# A minibinder against a deazaflavin-dependent nitroreductase

The target is a deazaflavin-dependent nitroreductase from Actinomycetes. Its site combines an N-terminal helix, a hydrophobic patch and a polar loop region, and the binder is a 74-residue helical miniprotein with an N-terminal tail.

Target sequence: MVLPERLARFNRVVTNRVTKPFADKLPGFGVIVHRGRKSGREFRTPLNVFRTDDGFVVALTYGPDADWVRNVRAAGEAEVITRGRKYRVRDPELVHDESRRPMPPGVRQFLGLVGVTDFLVLKRE

Starting binder: QEGEGPSLPPLSEEEMAEVIAQIERAIENDDMDTAAKLSSYLMHHNPEIGQPVFLAVFAAYLVAFAERLRRRLQ

In silico complex, binder last:
């Protein structure tokens, strides 16, 4: 089976599992808009964001040294685009937590399987 | 480039198709731990193909986790 056909079949399998009533508790697609710490250029990086009461938390699937993380920390601010809305965020806080406590149950377990222990906490303006 | 993270050598299209088939089989067998690990592997090697697959597996994992938890509390 060639790759496009494999992806189409995969999407059908996943859709059958995700149509259950828990789909509304899932993380959202997001984009973080950040400026290069040397060039000043604007970059856009797709990521999975979790909304909190006062902002967002991002699990760092590529680790805390990813360029977008370094850019956001150097600037102290960024923009998060999620679910059709744009949010200005500030005060980035890098958190290392081997128990993944910034994340809800289920998410902690998944991130443990994939080896993530670092998070960026962002406060919404 | 300042805006992109490092990536591993990409898998071939045949290798990606096989990994995706393994993920599909794992999901069908309720082996969500294997599905999670393979989806992460695919994403790190081929981010453009792998990131949508990773998110989809993440979603399926959370649904399965919530269902198992509900059954234990009954």
């Amino acid at each position: 089976m060639v790759l496009p056909e494999r992806l189409a079949r995969f999407n059908r399998v996943v859709t059958n599992r995700v149509t259950k009533p828990f789909a509304d508790k899932l993380p959202g697609f997001g984009v973080i808009v950040h400026r290069g710490r040397k060039s000043g250029r604007e970059f856009r990086t797709p990521l999975n964001v979790f909304r909190t009461d006062d902002g967002f938390v991002v699990a760092l699937t590529y680790g805390p040294d990813a360029d977008w993380v370094r850019n956001v920390r150097a600037a102290g601010e960024a923009e998060v685009i999620t679910r059709g809305r744009k949010y200005r965020v500030r005060d980035p806080e890098l958190v290392h937590d081997e128990s993944r406590r910034p994340m809800p149950p289920g998410v902690r377990q998944f991130l443990g399987l994939v080896g993530v222990t670092d998070f960026l906490v962002l406060k919404r303006e | 480039q300042e805006g992109e993270g490092p990536s591993l050598p990409p898998l071939s299209e045949e290798e990606m198709a096989e990994v995706i088939a393994q993920i599909e089989r794992a999901i069908e067998n309720d082996d969500m731990d294997t599905a999670a690990k393979l989806s992460s592997y695919l994403m790190h090697h081929n981010p453009e193909i792998g990131q949508p697959v990773f998110l989809a597996v993440f979603a399926a994992y959370l649904v399965a986790f919530a269902e198992r938890l509900r059954r234990r509390l009954q």

At the start, binder helix 1 lies along target L3 to R17, helix 3 covers the patch around target F29, V107 and F110, and the tail reaches target G36 to S39. Replacements always refer to the binder. Nothing here is measured: structures and binding outcomes alike are computational predictions.

## The tail and helix 3

Step 1 is E2R/A59Y/F65P. Binder E2 hydrogen-bonds to the target backbone from R37 to S39, A59 touches target V18 and L26, and F65 rests on target P105, G106 and Q109. This variant vs. the running best: predicted to bind far more weakly. Binder Y59 reaches target V18 and F29, but R2 and P65 hold no lasting contact. Arginine cannot accept hydrogen bonds as a carboxylate does, and proline disrupts helices, so either could be responsible.

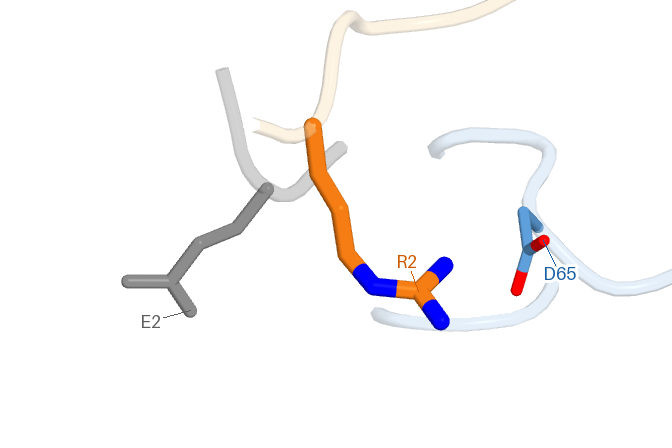
E2R near target D65, with the old binder laid onto the new pose; close-ups show the old side chain in gray, the new in orange and target residues in blue. These views use one predicted model apiece and draw its polar contacts as dashes; the description keeps to bonds found in a majority of the models.

Step 2 is Q51N/F58L/L62M. Binder Q51 touches target P46, F58 sits among target P27, F50, V107, F110 and L111, and L62 meets target L26, G106 and V107. Looking at this set, the predicted binding verdict is favorable, and it becomes the running best. Binder N51 now lies against target F29 and L47, its backbone bonding to target N48. Binder L58 and M62 both stay on target V107, and the methionine adds target F22. Helix 3 may seat better, though no single replacement can take the credit.

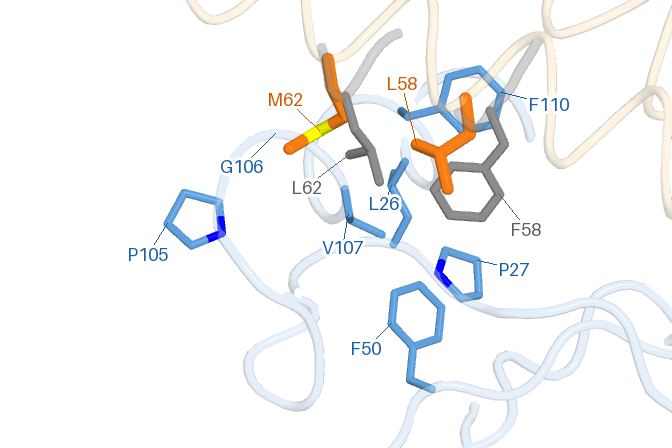
F58L and L62M with target L26, P27, F50, V107 and F110.

Step 3 is G3E/S40N. Binder G3 only grazes target H34, F43, D67 and N71, while S40, in helix 2, touches target V114. Modelled engagement of the target intensifies, and both replacements carry forward. Binder N40 keeps the same partner. Binder E3 takes over the loop from E2, bonding to the backbone of target R37, K38 and S39 and to the serine's side chain. A carboxylate may reach this loop more comfortably from position 3.

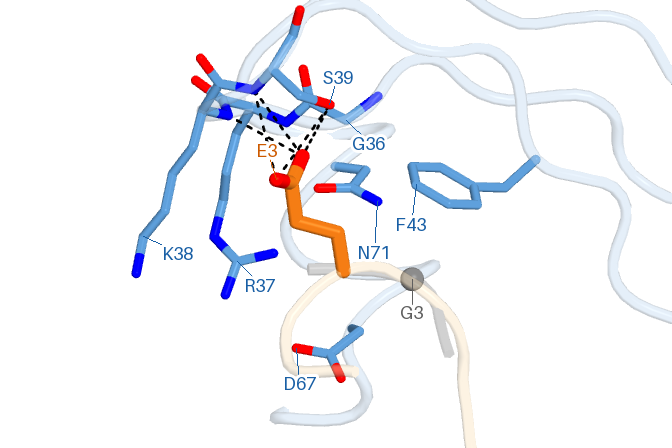
G3E with target G36 to S39, F43 and N71.

Step 4 is E3T/E24K/F65L. Binder E3 holds that loop, E24 in helix 1 forms salt bridges with target R6 and R9, and F65 covers target P105, G106 and Q109. For this variant, the interface is predicted to bind about the same, so the running best stands. Binder T3 bonds to target D67, K24 lies on target L7 and F10, and L65 skims target G106. Binder E2 returns to the loop, which may cushion the loss of E3. The contacts do not explain why losing the salt bridges costs so little.

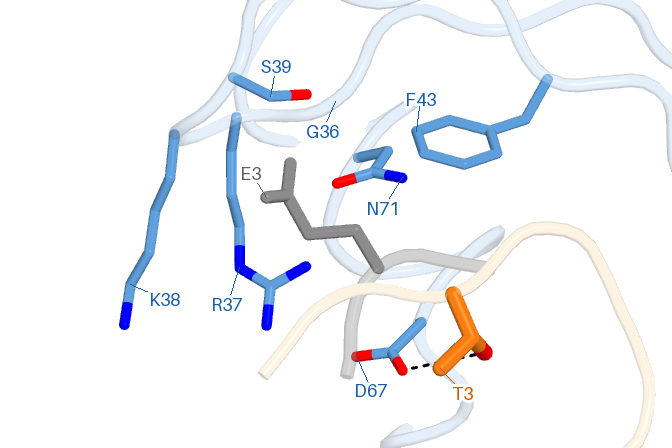
E3T with target G36 to S39 and D67.

## The polar loop and the central contacts

Step 5 is E3V/E28D/M43E. Binder E3 bonds to the target loop, E28 in helix 1 pairs with target R9, and M43 in helix 2 lies on target T61. Our calculations indicate that this set strongly disfavors complex formation, and it is dropped. Binder V3 has only a backbone bond to target D67, the shorter D28 loses the salt bridge, and E43 bonds to target T61. Binder N51 also lets go of target L47 and N48. The vacated loop and these other losses probably add up.

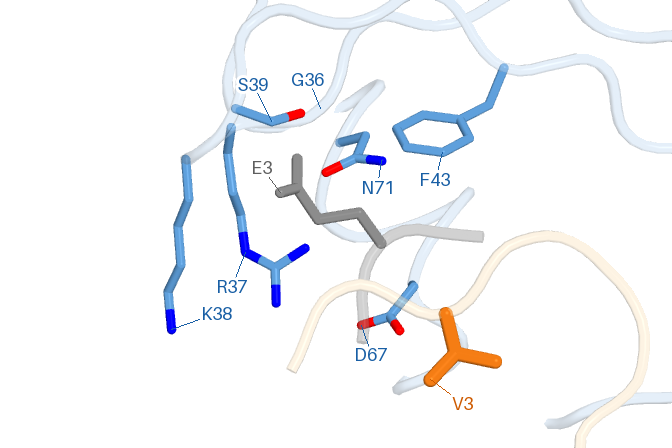
E3V with target G36 to S39, F43 and D67.

Step 6 is E24Q/F65W. Binder E24 pairs with target R6 and R9, and F65 lies over target P105, G106 and Q109. The expected effect is that binding gets neither stronger nor weaker, and neither replacement is kept. Binder Q24 hydrogen-bonds to target R6, and W65 covers the same surface as before. Binder E28 also loses its bridge to target R9, again suggesting that these charge pairs contribute modestly.

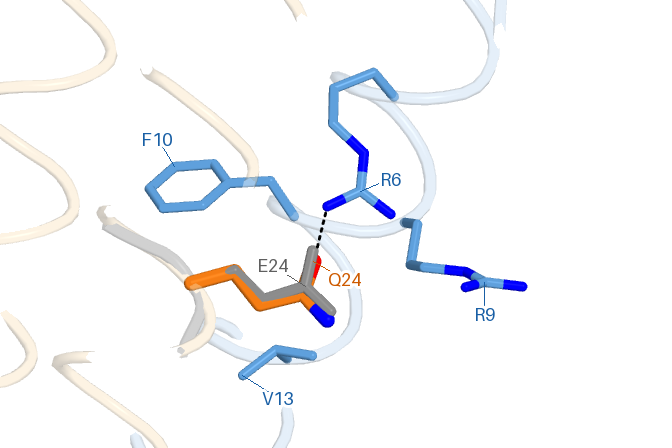
E24Q with target R6, R9, F10 and V13.

Step 7 is E2L/E3K. Binder E2 now only brushes target R37 and D67, while E3 supplies the loop hydrogen bonds. E2L/E3K vs. the running best: weaker predicted binding, so the pair is discarded. Binder L2 scarcely reaches target K38, and K3 makes only glancing contact with target D67. The likely cause is that neither position offers a carboxylate to the loop.

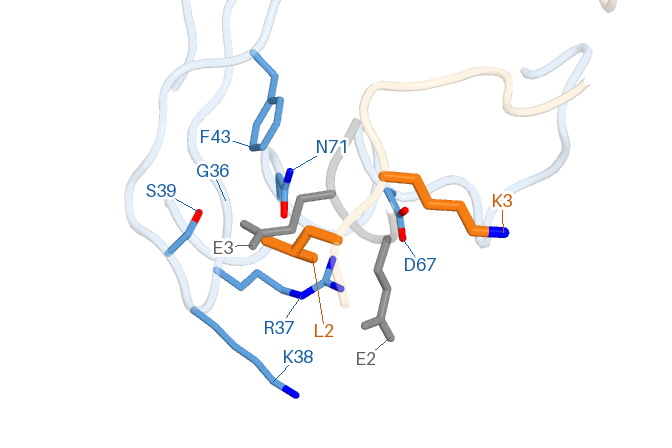
E2L and E3K with target G36 to S39 and D67.

Step 8 is E3A/I20S/L55E. Binder E3 occupies the loop, I20 in helix 1 nestles against target R6, L7 and F10, and L55 in helix 3 meets target P27 to F29 and N48. Here the computed binding verdict is strongly unfavorable, and the running best stays. Binder A3 touches target F43, while E2 recovers bonds to target S39. Binder S20 nearly loses contact, and E55 leaves target F29 and N48. Putting polar groups at these hydrophobic contacts plausibly accounts for much of the loss.

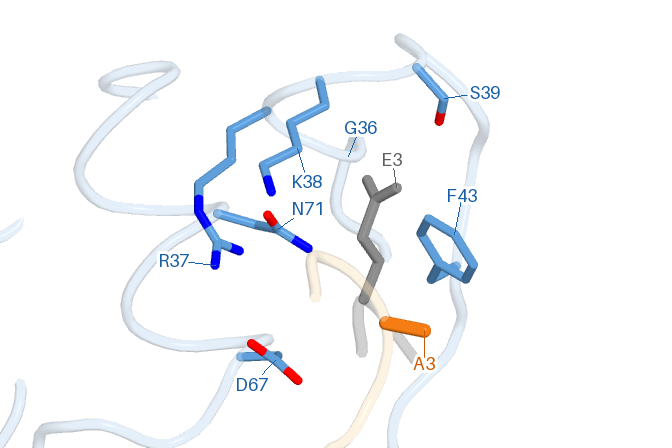
E3A with target G36 to S39 and F43.

## The hydrophobic patch and the surface around target Y62

Step 9 is E4F/A56G/L58F. In the binder's tail, E4 touches target F43; in helix 3, A56 meets target F10 and V14, and L58 meets target L26, P27, V107 and F110. Predicted engagement of the target intensifies, making this the running best. Binder F4 settles on target T45 and Y62, with a backbone bond to target D67. The tail rearranges, with E3 moving from the loop to target T45 and W68 and binder G5 bonding to target D67. Binder F58 reaches target F29 and F50, while G56 makes little contact. Added aromatic packing and the new tail path may both help, but their effects are not separated.

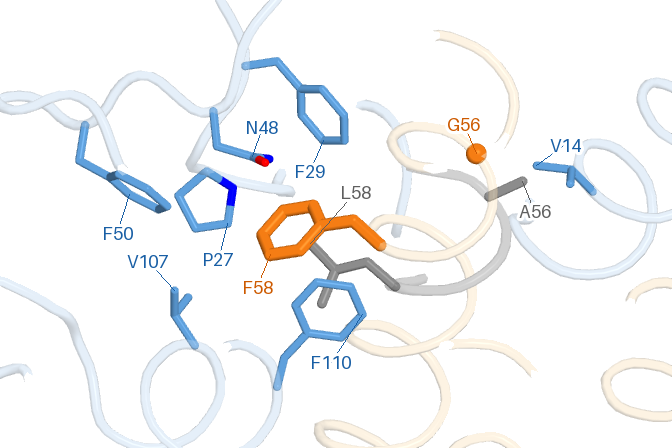
L58F and A56G with target V14, F29, F50, V107 and F110.

Step 10 is F4E/G56T. Binder F4 lies on target T45 and Y62, and G56 lightly brushes target F10 and V14. For this variant, the modelled interface binds far worse, and it is set aside. Binder E4 puts a negative charge beside target D67, and the tail loses bonds made by E3 and G5. Binder T56 contacts target F10 and V14. Charge repulsion is a likely cause, and the branched threonine may also crowd the helix.

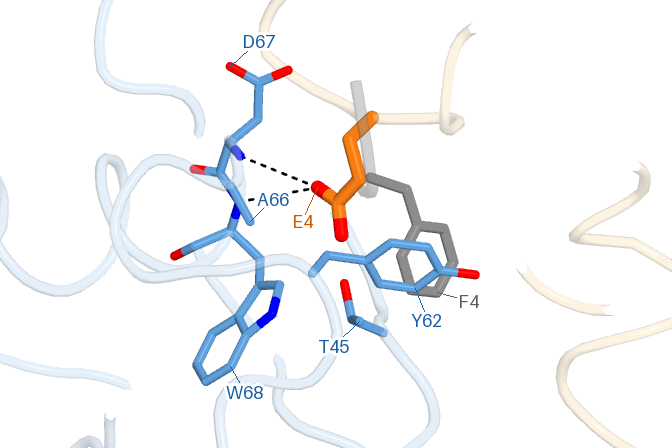
F4E with target T45, Y62, A66, D67 and W68.

Step 11 is P47G/V53A/F58Y, all in helix 3. Binder P47 touches target Y62, V53 touches target F10, and F58 sits among target F29, F50, V107 and F110. Our calculations indicate that the set greatly disfavors complex formation, so it goes no further. No reliable bound arrangement emerges, leaving the new contacts unknown. Trimming nonpolar side chains and bringing a hydroxyl into a greasy pocket are both possible costs.

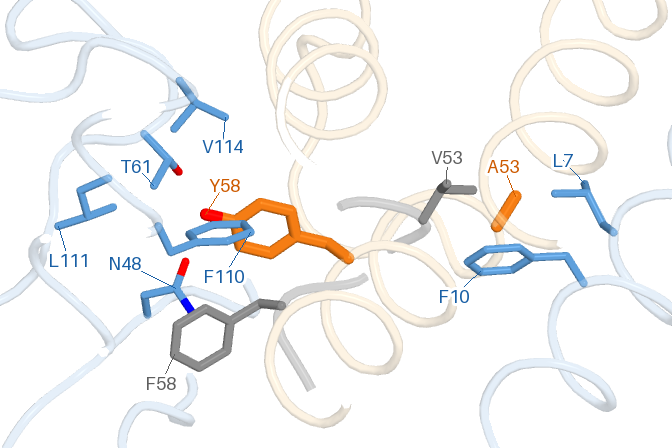
F58Y and V53A laid onto the earlier design's pose, with target L7, F10, N48 and F110.

Step 12 is E3V/F54H/A60R. Binder E3 bonds to target T45 and W68; in helix 3, F54 lies against target T61, F110 and V114, and A60 grazes target R17 and V18. The expected effect is that binding gets much weaker, and nothing is kept. The variant cannot be placed on the target with confidence. Histidine may be too polar for the phenylalanine's site, and the new arginine could repel target R17.

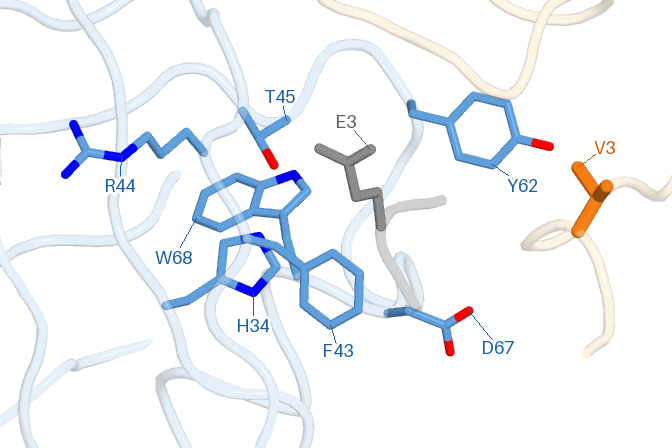
E3V laid onto the earlier design's pose, with target F43, T45, D67 and W68.

## Along the target's N-terminal helix

Step 13 is E3G/A17D/V63A. Binder E3 bonds to target T45 and W68, A17 in helix 1 touches target L3 and R6, and V63 in helix 3 touches target V18 and F22. This set vs. the running best: weaker in the prediction, and not retained. Binder D17 gains a salt bridge to target R6 but leaves target L3. Binder G3 has just a backbone bond to target T45, and A63 loses target V18. Lost packing and a looser tail seem to outweigh the new charge pair.

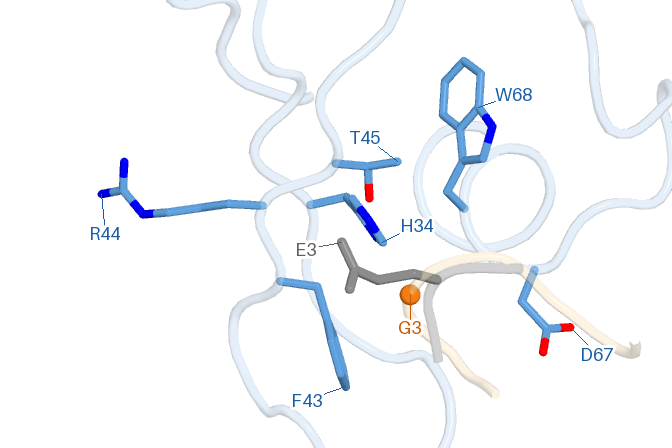
E3G with target F43, T45, D67 and W68.

Step 14 is E13Q/M62Y. Binder E13, in helix 1, touches target L3, and M62 rests on target G106 and V107. Looking at this pair, the predicted binding verdict is neutral, leaving the running best in place. Binder Q13 still touches target L3, and the new tyrosine spreads over target L26, P27 and V107. Both positions appear tolerant so long as some packing remains.

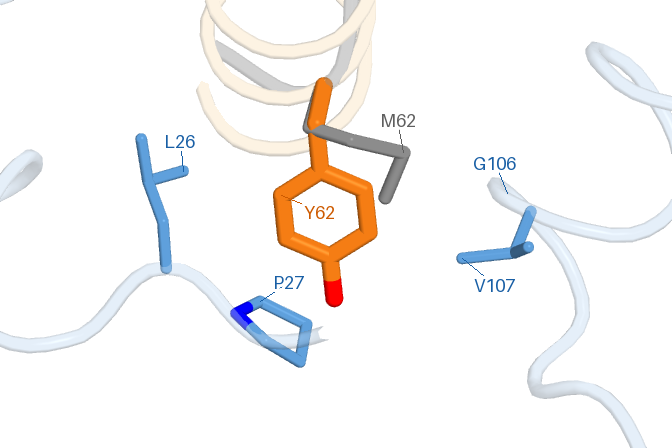
M62Y with target L26, P27, G106 and V107.

Step 15 is N51Q/G56A, both returns to starting residues. Binder N51 now bonds to the backbone of target P46, and G56 sits lightly against target F10 and V14. Computed engagement of the target wanes, and the pair is dropped. Binder Q51 keeps the bond and A56 makes fuller contact, so their contacts do not explain the decline. One possibility is that smaller residues let helix 3 sit closer.

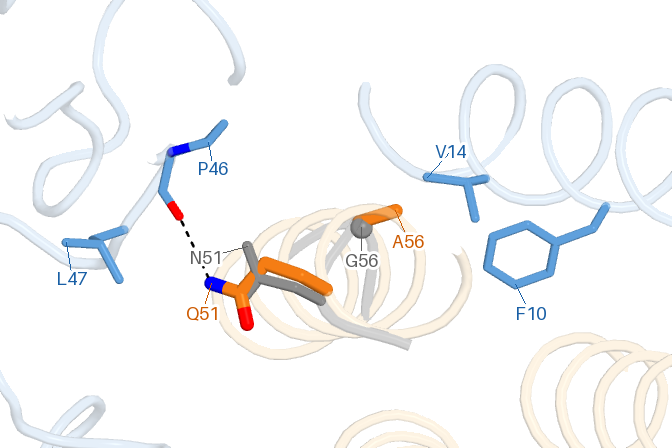
G56A and N51Q with target F10, V14, P46 and L47.

Step 16 is A17L/I27M/A36E. Binder A17 faces target L3 and R6, I27 in helix 1 meets target V13 and R17, and A36 in helix 2 touches target F110. For this variant, the interface is predicted to bind far worse, and it is not adopted. There is no dependable model of its contacts. Leucine may crowd a tight spot, and glutamate would put a charge against a hydrophobic ring.

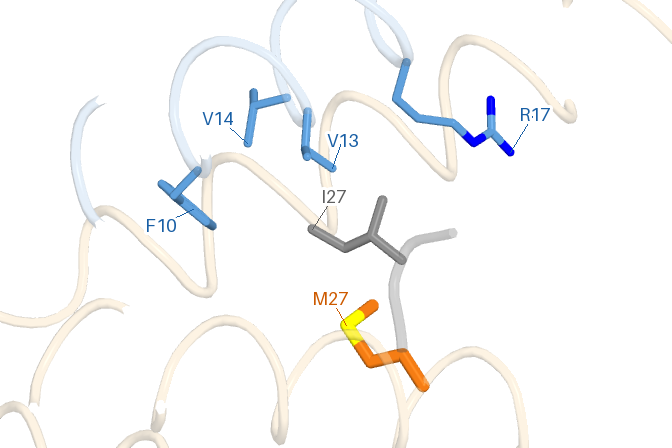
I27M laid onto the earlier design's pose, with target F10, V13, V14 and R17.

## The whole interface

The overall best comes from step 9 and is predicted to bind far better than the start, with a confidently modelled interface. It carries G3E/E4F/S40N/Q51N/A56G/L62M, with position 58 back at phenylalanine.

Final binder: QEEFGPSLPPLSEEEMAEVIAQIERAIENDDMDTAAKLSNYLMHHNPEIGNPVFLGVFAAYMVAFAERLRRRLQ

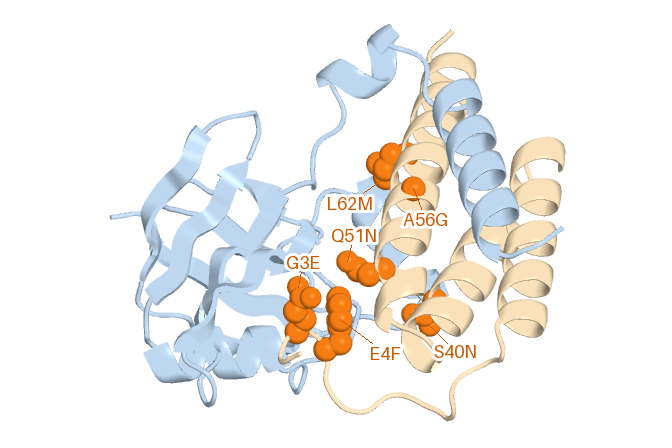
The final complex, with the target pale blue, the binder pale orange and side chains that differ from the start as orange spheres.

Because replacements come in groups, preferences at single positions are inferences. The predictions favor a hydrophobic center, with binder I20 and V53 on target F10, and binder F54, L55 and F58 across the patch around target F29 and F110. Position 58 also accepts leucine. They favor small residues at binder 17, 36 and 56, and asparagine at 51.

In the tail, they favor glutamates followed by an aromatic residue. In the final model, binder E2 is back on the target's K38 and S39, binder E3 bonds to target T45, and binder F4 covers target Y62. Binder positions 13, 24, 62 and 65 allow some variety. The predictions argue against removing both glutamates at binder 2 and 3, placing an acid at 4 beside target D67, putting proline at 65, or introducing polar or charged side chains into the hydrophobic center.